Substitutions in a minibinder against a Bacillota metal-binding protein

The target is a metal-binding protein from Bacillota.

Target sequence: MISHEELEEFICQFPVYQYAFFKPEEIDFSFRVRWICEKECERYNSTWACPPAVGTVEECRKRCLDYKECFLFSTIAEVSDVINFEETLATRKEHEKITAAIEAFVREKGTDCMALSTESCDICEVCTYPDAPCRFPQKMHPCVESHGIIVCELAEKYNMEFTLSANQILWFGILFLK

Starting binder, 68 residues: RLRLHDIKGNLSIAVSEGDPSRMHIFYIRPTEEILDRLERYVNRKYPDDPDYDEFIDLINRFRERLRQ

Backbone model:
Amino acid sequence: MISHEELEEFICQFPVYQYAFFKPEEIDFSFRVRWICEKECERYNSTWACPPAVGTVEECRKRCLDYKECFLFSTIAEVSDVINFEETLATRKEHEKITAAIEAFVREKGTDCMALSTESCDICEVCTYPDAPCRFPQKMHPCVESHGIIVCELAEKYNMEFTLSANQILWFGILFLK
Amino acid sequence: RLRLHDIKGNLSIAVSEGDPSRMHIFYIRPTEEILDRLERYVNRKYPDDPDYDEFIDLINRFRERLRQ
């Protein structure tokens, strides 16, 4: 498995603000967050990254617990107003590139990983779900909330800032390593 | 479209601005400045929304907590 030092050195080139390593067993899985995904998200039952395709909360929990370690990180971007959602959402693209670069590096070093995303999948114009397997299973990031994970709770647990100011946005990513 | 929730003392903002079938969710630890900006946004974009009073009530509940 990749060492903490290797990963820490690699991420220095990106605007990573804070990070933490912890065991998957330390996550308090919550079906309230899963309920929000099922009730509020129009993407429910529409992609391989969403419920029901990702499985039940218990199945998601078991999958997460098969990994040895979690790497939680945040990236920082400057905005004129965090409540300008068009501007704020536009900064997400850089976070996704950083996440993909971290995944690629971890795999290049021989570590298997699963990255979860705080956004719905938009890789394909039309998802193959449910009629065929995902076209890009290595690039598809299952939804973090669908796994019952509350990112802001994890941030607090590991003394990571979740909000800095009205002019800065923090985007979170999580990798499961084994 | 706009939805606001209190998730364990943090502000959850779900918004769709562009693709109406796609909601984007932000979790923010509120500050006075962020709540002021959010209220102005709600007043500008959603003044006639059937949930308007609920948006304002939630914003004010967060303000009260910050001031304790």

Every structure and outcome here is a computed prediction, and nothing has been measured at the bench.

1. For the binder carrying I25W and L38F, predicted association with the target is on par with the template (the best design so far, initially the starting binder). On the third strand, I25 only grazes target I36, whereas W25 packs against target V33, I36 and E145. In the first helix, F38 keeps the contact with target I83 and adds F85, while binder R37 loses I83. The larger side chains bring no net gain, and neither is kept.

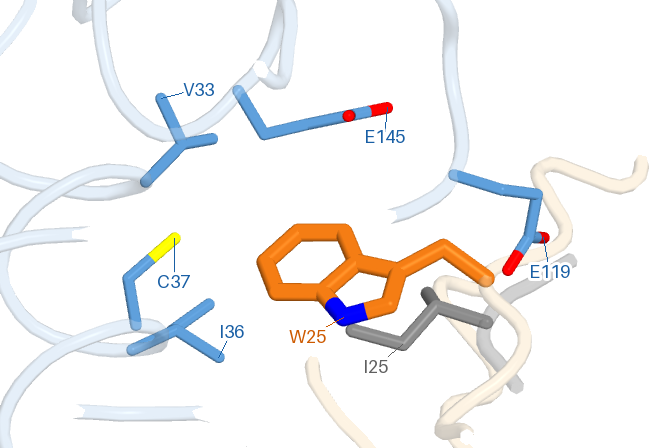
Binder I25W near target V33, I36 and E145, with the old side chain in gray, the new one in orange and target residues in blue. In every panel, a dashed line is a polar contact in that particular model; the text follows the consensus of the predictions, so the two can differ.

2. With S21N and R37M, the binder is predicted to underperform the template. The mutant has no reliable pose. Loop residue S21 lies at the fringe of target E42 and R43, but R37 packs against target D81, I83 and A166 and forms a salt bridge with D81. Methionine cannot supply that charge, which makes R37M the likelier cause.

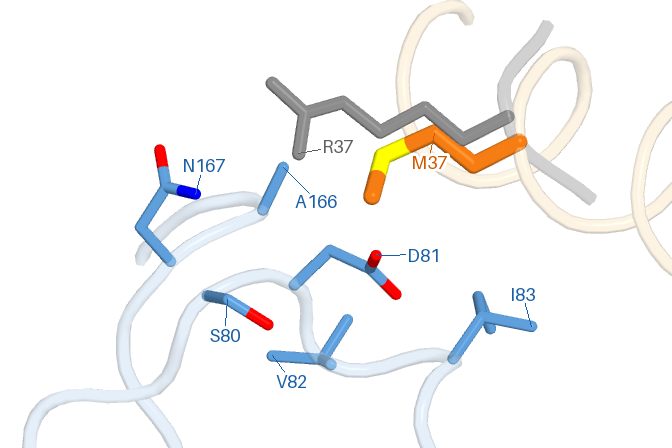
Binder R37M with target D81, I83 and A166.

3. R3M with V15S greatly weakens predicted binding. No dependable complex emerges. In the template, R3 on the first strand pairs with target E40, and V15 on the second rests against target F85. The mutant removes a charge from one site and puts a hydroxyl beside an aromatic ring at the other, and either could contribute.

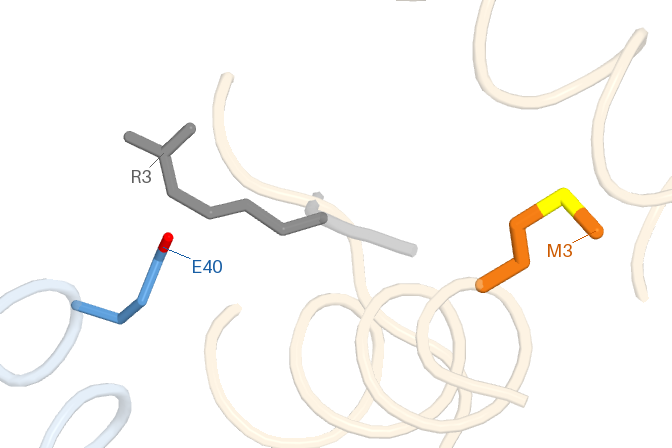
Binder R3M beside target E40, with the mutant laid onto the template's pose.

4. Modelled binding by the Y27F, Y41W mutant trails that of the template. Without its hydroxyl, strand residue 27 shifts from target C152 to V33, E145 and F162. In the helix, W41 meets the same target I83 and F85 as Y41. Binder H5 and K8 gain packing, but binder N10 loses its hydrogen bond to target E156, and binder R22 and F26 each lose a contact. The rearrangement seems to cost more than it returns.

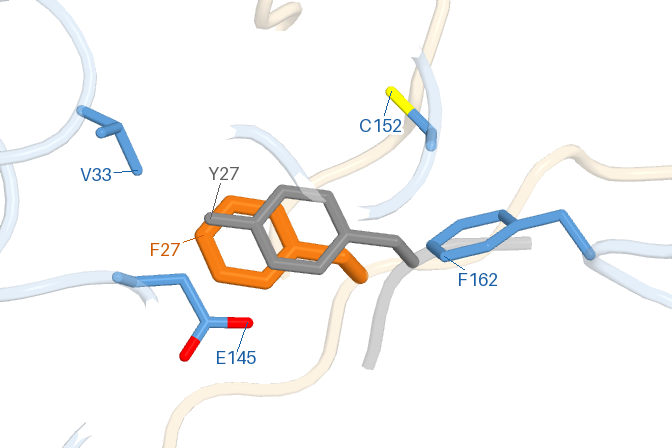
Binder Y27F among target V33, E145, C152 and F162.

5. With S21D and R29Y, predicted association is disfavored relative to the template. Loop residue R29 forms salt bridges with target E156 and E161, packs against F162 and makes a backbone hydrogen bond to T163. Y29 only packs against T163, and binder N10, Y27 and E33 also lose contacts. D21 stays as peripheral as serine, so the loss of a cation at this acidic patch is the more plausible explanation.

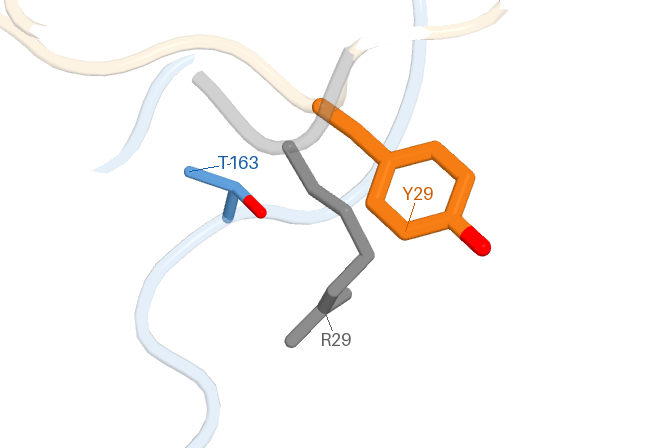
Binder R29Y beside target T163, with the template laid onto the mutant's pose.

6. The binder with R22M and R37Y is expected to perform far below the template. Its placement on the target is uncertain. R22, on the third strand, forms salt bridges with target E119 and D122 and a hydrogen bond to the S120 backbone, although it sits near target R43. Methionine removes that possible repulsion along with the attractions, and Y37 gives up the salt bridge to target D81. Their shares of the loss cannot be separated.

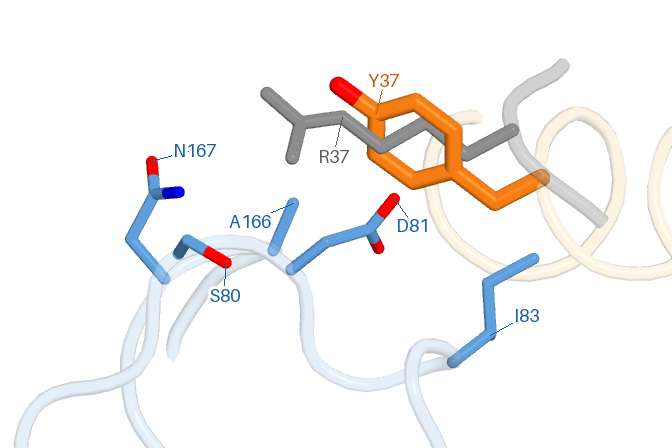
Binder R37Y with target D81, I83 and A166.

7. K8E with L38Y sharply reduces predicted binding. The mutant cannot be placed with confidence. Loop residue K8 packs against target E153 and pairs with its charge, so a glutamate here would probably be repelled. Y38 also brings a larger, more polar group to the spot where leucine meets target I83.

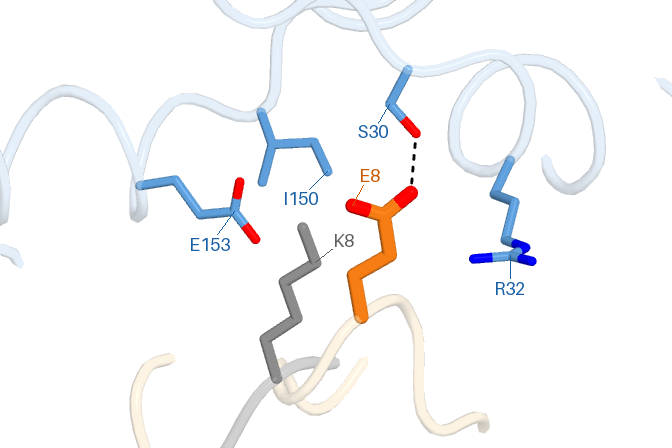
Binder K8E near target R32, I150 and E153.

8. Computed binding by the K8L, R22Q mutant falls far short of the template's. Again there is no trustworthy pose. Leucine cannot form a salt bridge with target E153, and glutamine, though able to hydrogen bond, offers no charge to target E119 and D122. Neutral replacements appear insufficient at one or both sites.

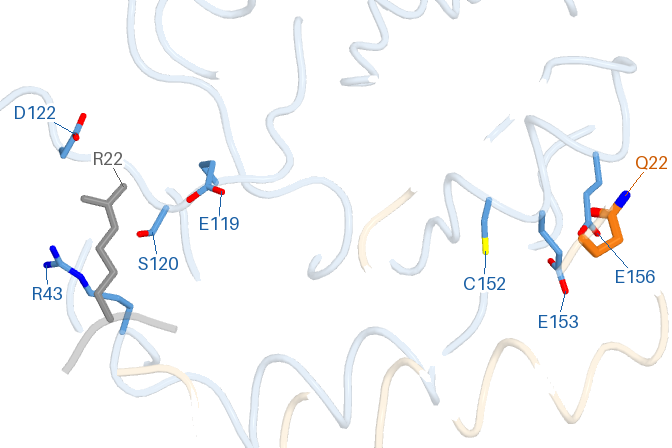
Binder R22Q with target R43, E119, S120 and D122, the mutant laid onto the template's pose.

9. For the binder carrying V15K and L38F, predicted association is strongly disfavored relative to the template. No pose is well defined. V15 and L38 normally cover target F85 and I83, respectively. Since L38F is tolerated alongside I25W in mutant 1, suspicion falls on the lysine, which puts a charge against a hydrophobic surface. V15S in mutant 3 fits that reading.

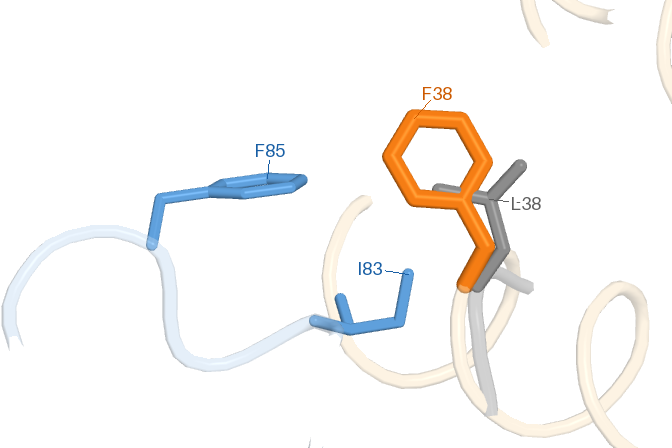
Binder L38F with target I83 and F85.

10. With I25F and F26M, the binder is predicted to outperform the template. F25 packs against target E145 and makes a backbone hydrogen bond to E119, where isoleucine hardly reaches the target. M26 keeps only target F85 from the F85, T88, L89 and W171 that F26 touches. Binder H5 gains target E40, and binder S16 and S21 gain E42, while the salt bridge from binder R3 and some packing by R22 and R37 disappear. The third strand may be better seated, but neither substitution can be credited alone. Both enter the template.

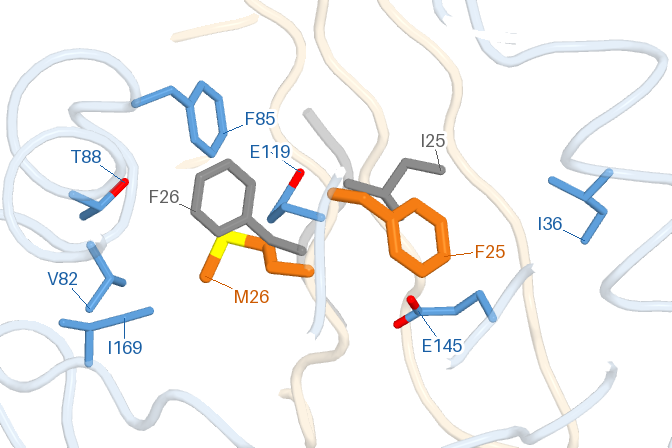
Binder I25F and F26M with target I36, F85, T88, E119 and E145.

11. I28L with E33D improves predicted binding. On the third strand, I28 now only skims target I83, F162 and T163, whereas L28 packs against V82. In the helix, the shorter D33 draws back from target A166, and binder I34 loses that contact too. Binder R29 gains packing on target T163, and R37 regains I83. Leucine's different branching may suit this hydrophobic spot, though its effect is not isolated. Both substitutions are carried forward.

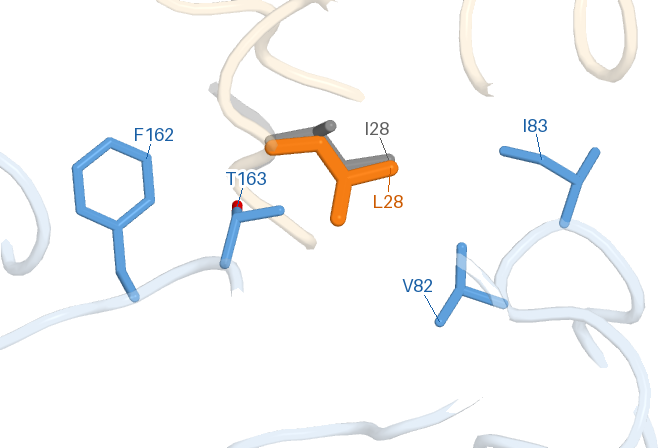
Binder I28L among target V82, I83, F162 and T163.

12. Modelled binding by the N10F, Y27H mutant lags far behind that of the template. The mutant finds no convincing pose. N10, on the second strand, hydrogen bonds to target E156 and touches F162, while Y27 packs against target I150, C152 and F162. Phenylalanine cannot make that hydrogen bond, and the smaller, more polar histidine probably fills the tyrosine's site poorly.

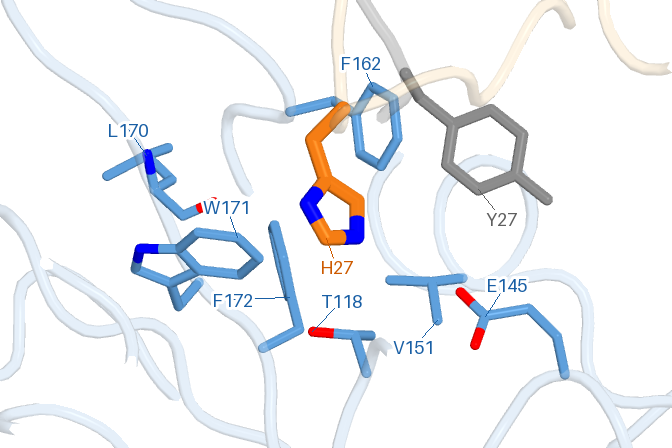
Binder Y27H near target T118, E145, V151 and F162.

13. With R1Y and R37Q, predicted association is less favorable than for the template. At the binder's N terminus, Y1 packs against target E40 and E42 and hydrogen bonds to the E40 backbone, where R1 makes little contact. Q37 still touches target D81 and I83 but loses A166 and the salt bridge. Hydrogen bonds from binder N10 and S21 also go, while S16 gains one. The new terminal contacts apparently do not offset these losses.

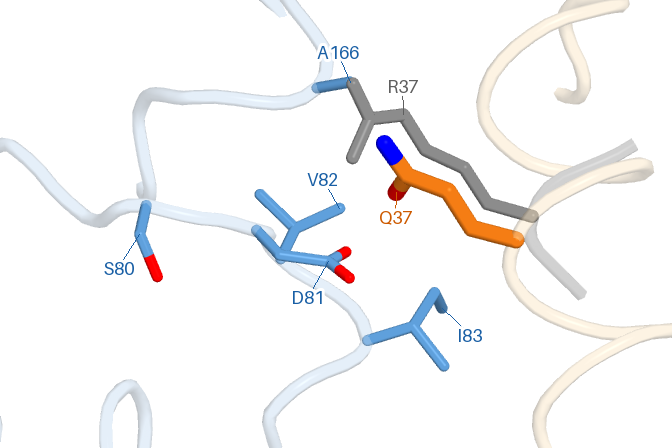
Binder R37Q with target D81, I83 and A166.

14. The binder with Y27F and R37L is expected to underperform the template by a wide margin. F27 retains target F162 but leaves I150 and C152. L37, like glutamine, touches target D81 and I83 without a salt bridge. Binder K8 loses packing on target E153, and N10 loses E156 and F162, despite gains by binder I7, S16 and I34. Every replacement of R37 tried accompanies a decline, suggesting that its charge matters.

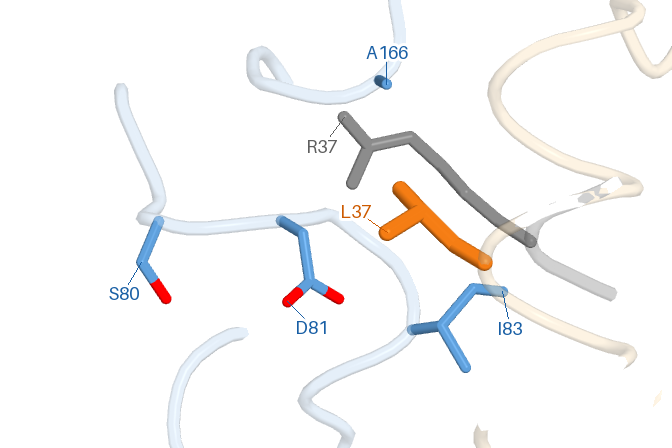
Binder R37L beside target D81, I83 and A166.

15. S12V with S16P strengthens predicted binding. Both lie on the second strand, and their own contacts do not explain the gain: V12 has no persistent partner where serine brushes target I36, and P16 gives up target E42 for a faint touch on L89. Elsewhere, binder L2 gains target F85, V15 gains L89 and P20 makes a backbone hydrogen bond to R43, while binder H24 loses F85, T88 and W171. Valine favors strands and proline restricts the backbone, so the effect may come through the binder's shape. Both join the template.

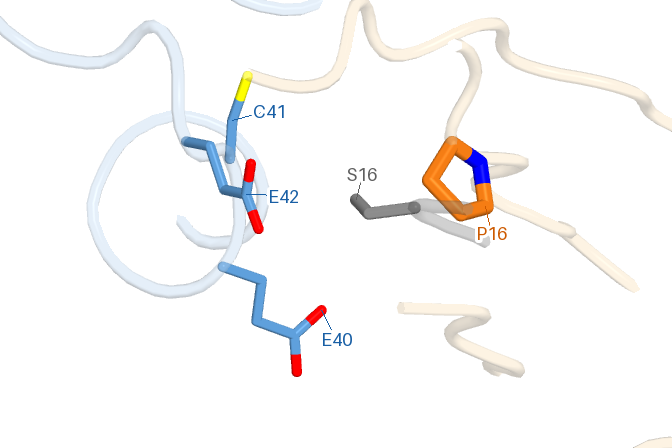
Binder S16P near target E40, C41 and E42.

16. Computed binding by the Y27F, L38W mutant is far weaker than the template's. No credible pose results. In this template, Y27 hydrogen bonds to target E145 and packs against E145, V151 and C152. Phenylalanine lacks the hydroxyl for that bond, and tryptophan may be too bulky where L38 meets target I83. Every mutant with Y27F fares worse, though each carries a second substitution.

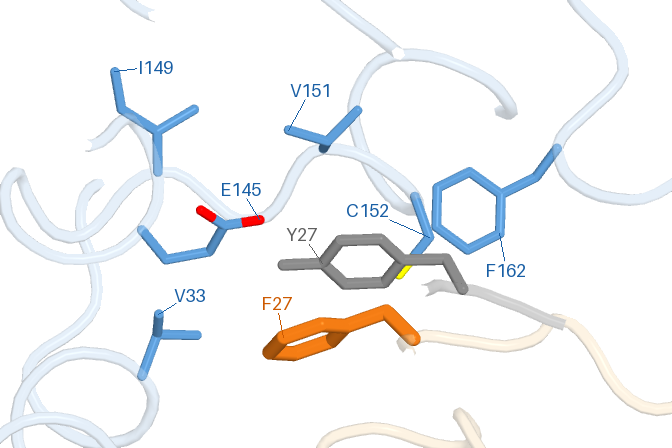
Binder Y27F with target E145, V151, C152 and F162.

17. For the binder carrying R3K and L38R, predicted association is heavily disfavored relative to the template. K3 keeps the charge but scarcely reaches target E40, which R3 packs against. R38 trades leucine's packing on target I83 for glancing contact with I83 and F85. Binder I7, E17 and M23 gain contacts, yet a charge beside this hydrophobic patch is probably costly.

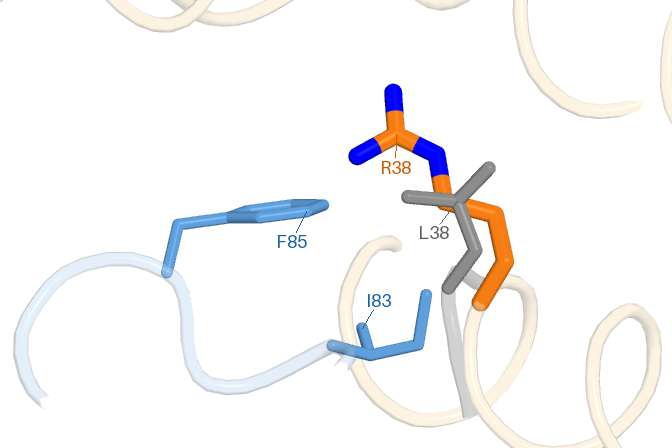
Binder L38R beside target I83 and F85.

18. With K8P and L28Q, the binder is predicted to perform much worse than the template. Its pose is unresolved. Proline removes the salt bridge to target E153 and may distort the loop. L28 now touches target V82, I83, F162 and T163 only lightly, but a polar amide is likely a poor match for these mostly nonpolar neighbors.

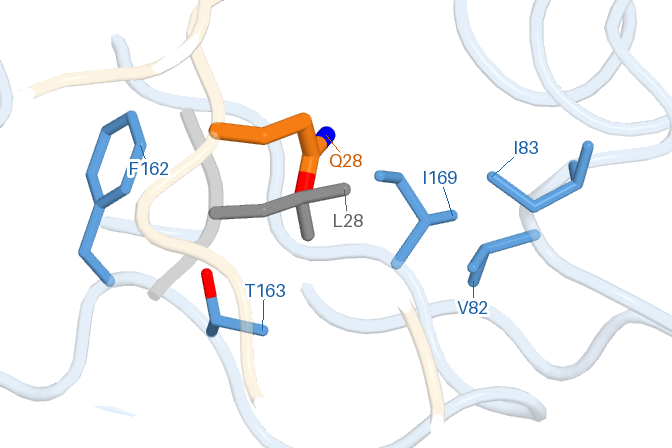
Binder L28Q among target V82, I83, F162 and T163.

The best design is mutant 15, which carries S12V, S16P, I25F, F26M, I28L and E33D. It has a confidently modelled interface and is predicted to bind far better than the starting binder.

Final sequence: RLRLHDIKGNLVIAVPEGDPSRMHFMYLRPTEDILDRLERYVNRKYPDDPDYDEFIDLINRFRERLRQ

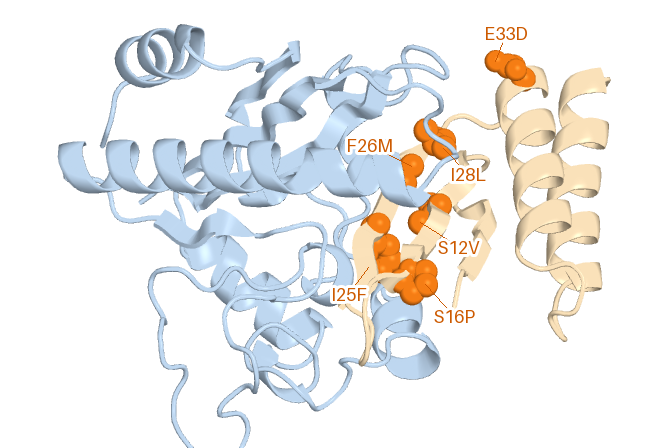
The whole final complex, with the target in pale blue, the binder in pale orange and side chains that differ from the start as orange spheres.

The predictions favor a binder whose positive charges meet the target's acidic residues: K8 at target E153, R22 at E96, E119 and D122, R29 at E156, and R37 at D81. They also favor nonpolar cover over target I83 and F85, supplied by binder L2, I13, V15, M26, L38 and Y41.

The binder's third strand carries the center of the modelled interface. M23 and F25 form backbone hydrogen bonds with target S120 and T118, and the F25 ring packs against target I36, T118 and E145. The favored strand combines that ring with a flexible methionine at 26, a tyrosine at 27 whose hydroxyl can reach target E145, and leucine at 28.

The predictions argue against neutralizing or reversing the anchoring charges, replacing binder Y27, or putting polar or charged side chains at binder positions 15, 28 and 38. Added bulk and extra contacts are not enough by themselves. Since all substitutions come in pairs, these preferences are best supported where several mutants agree, as at binder positions 8, 27 and 37.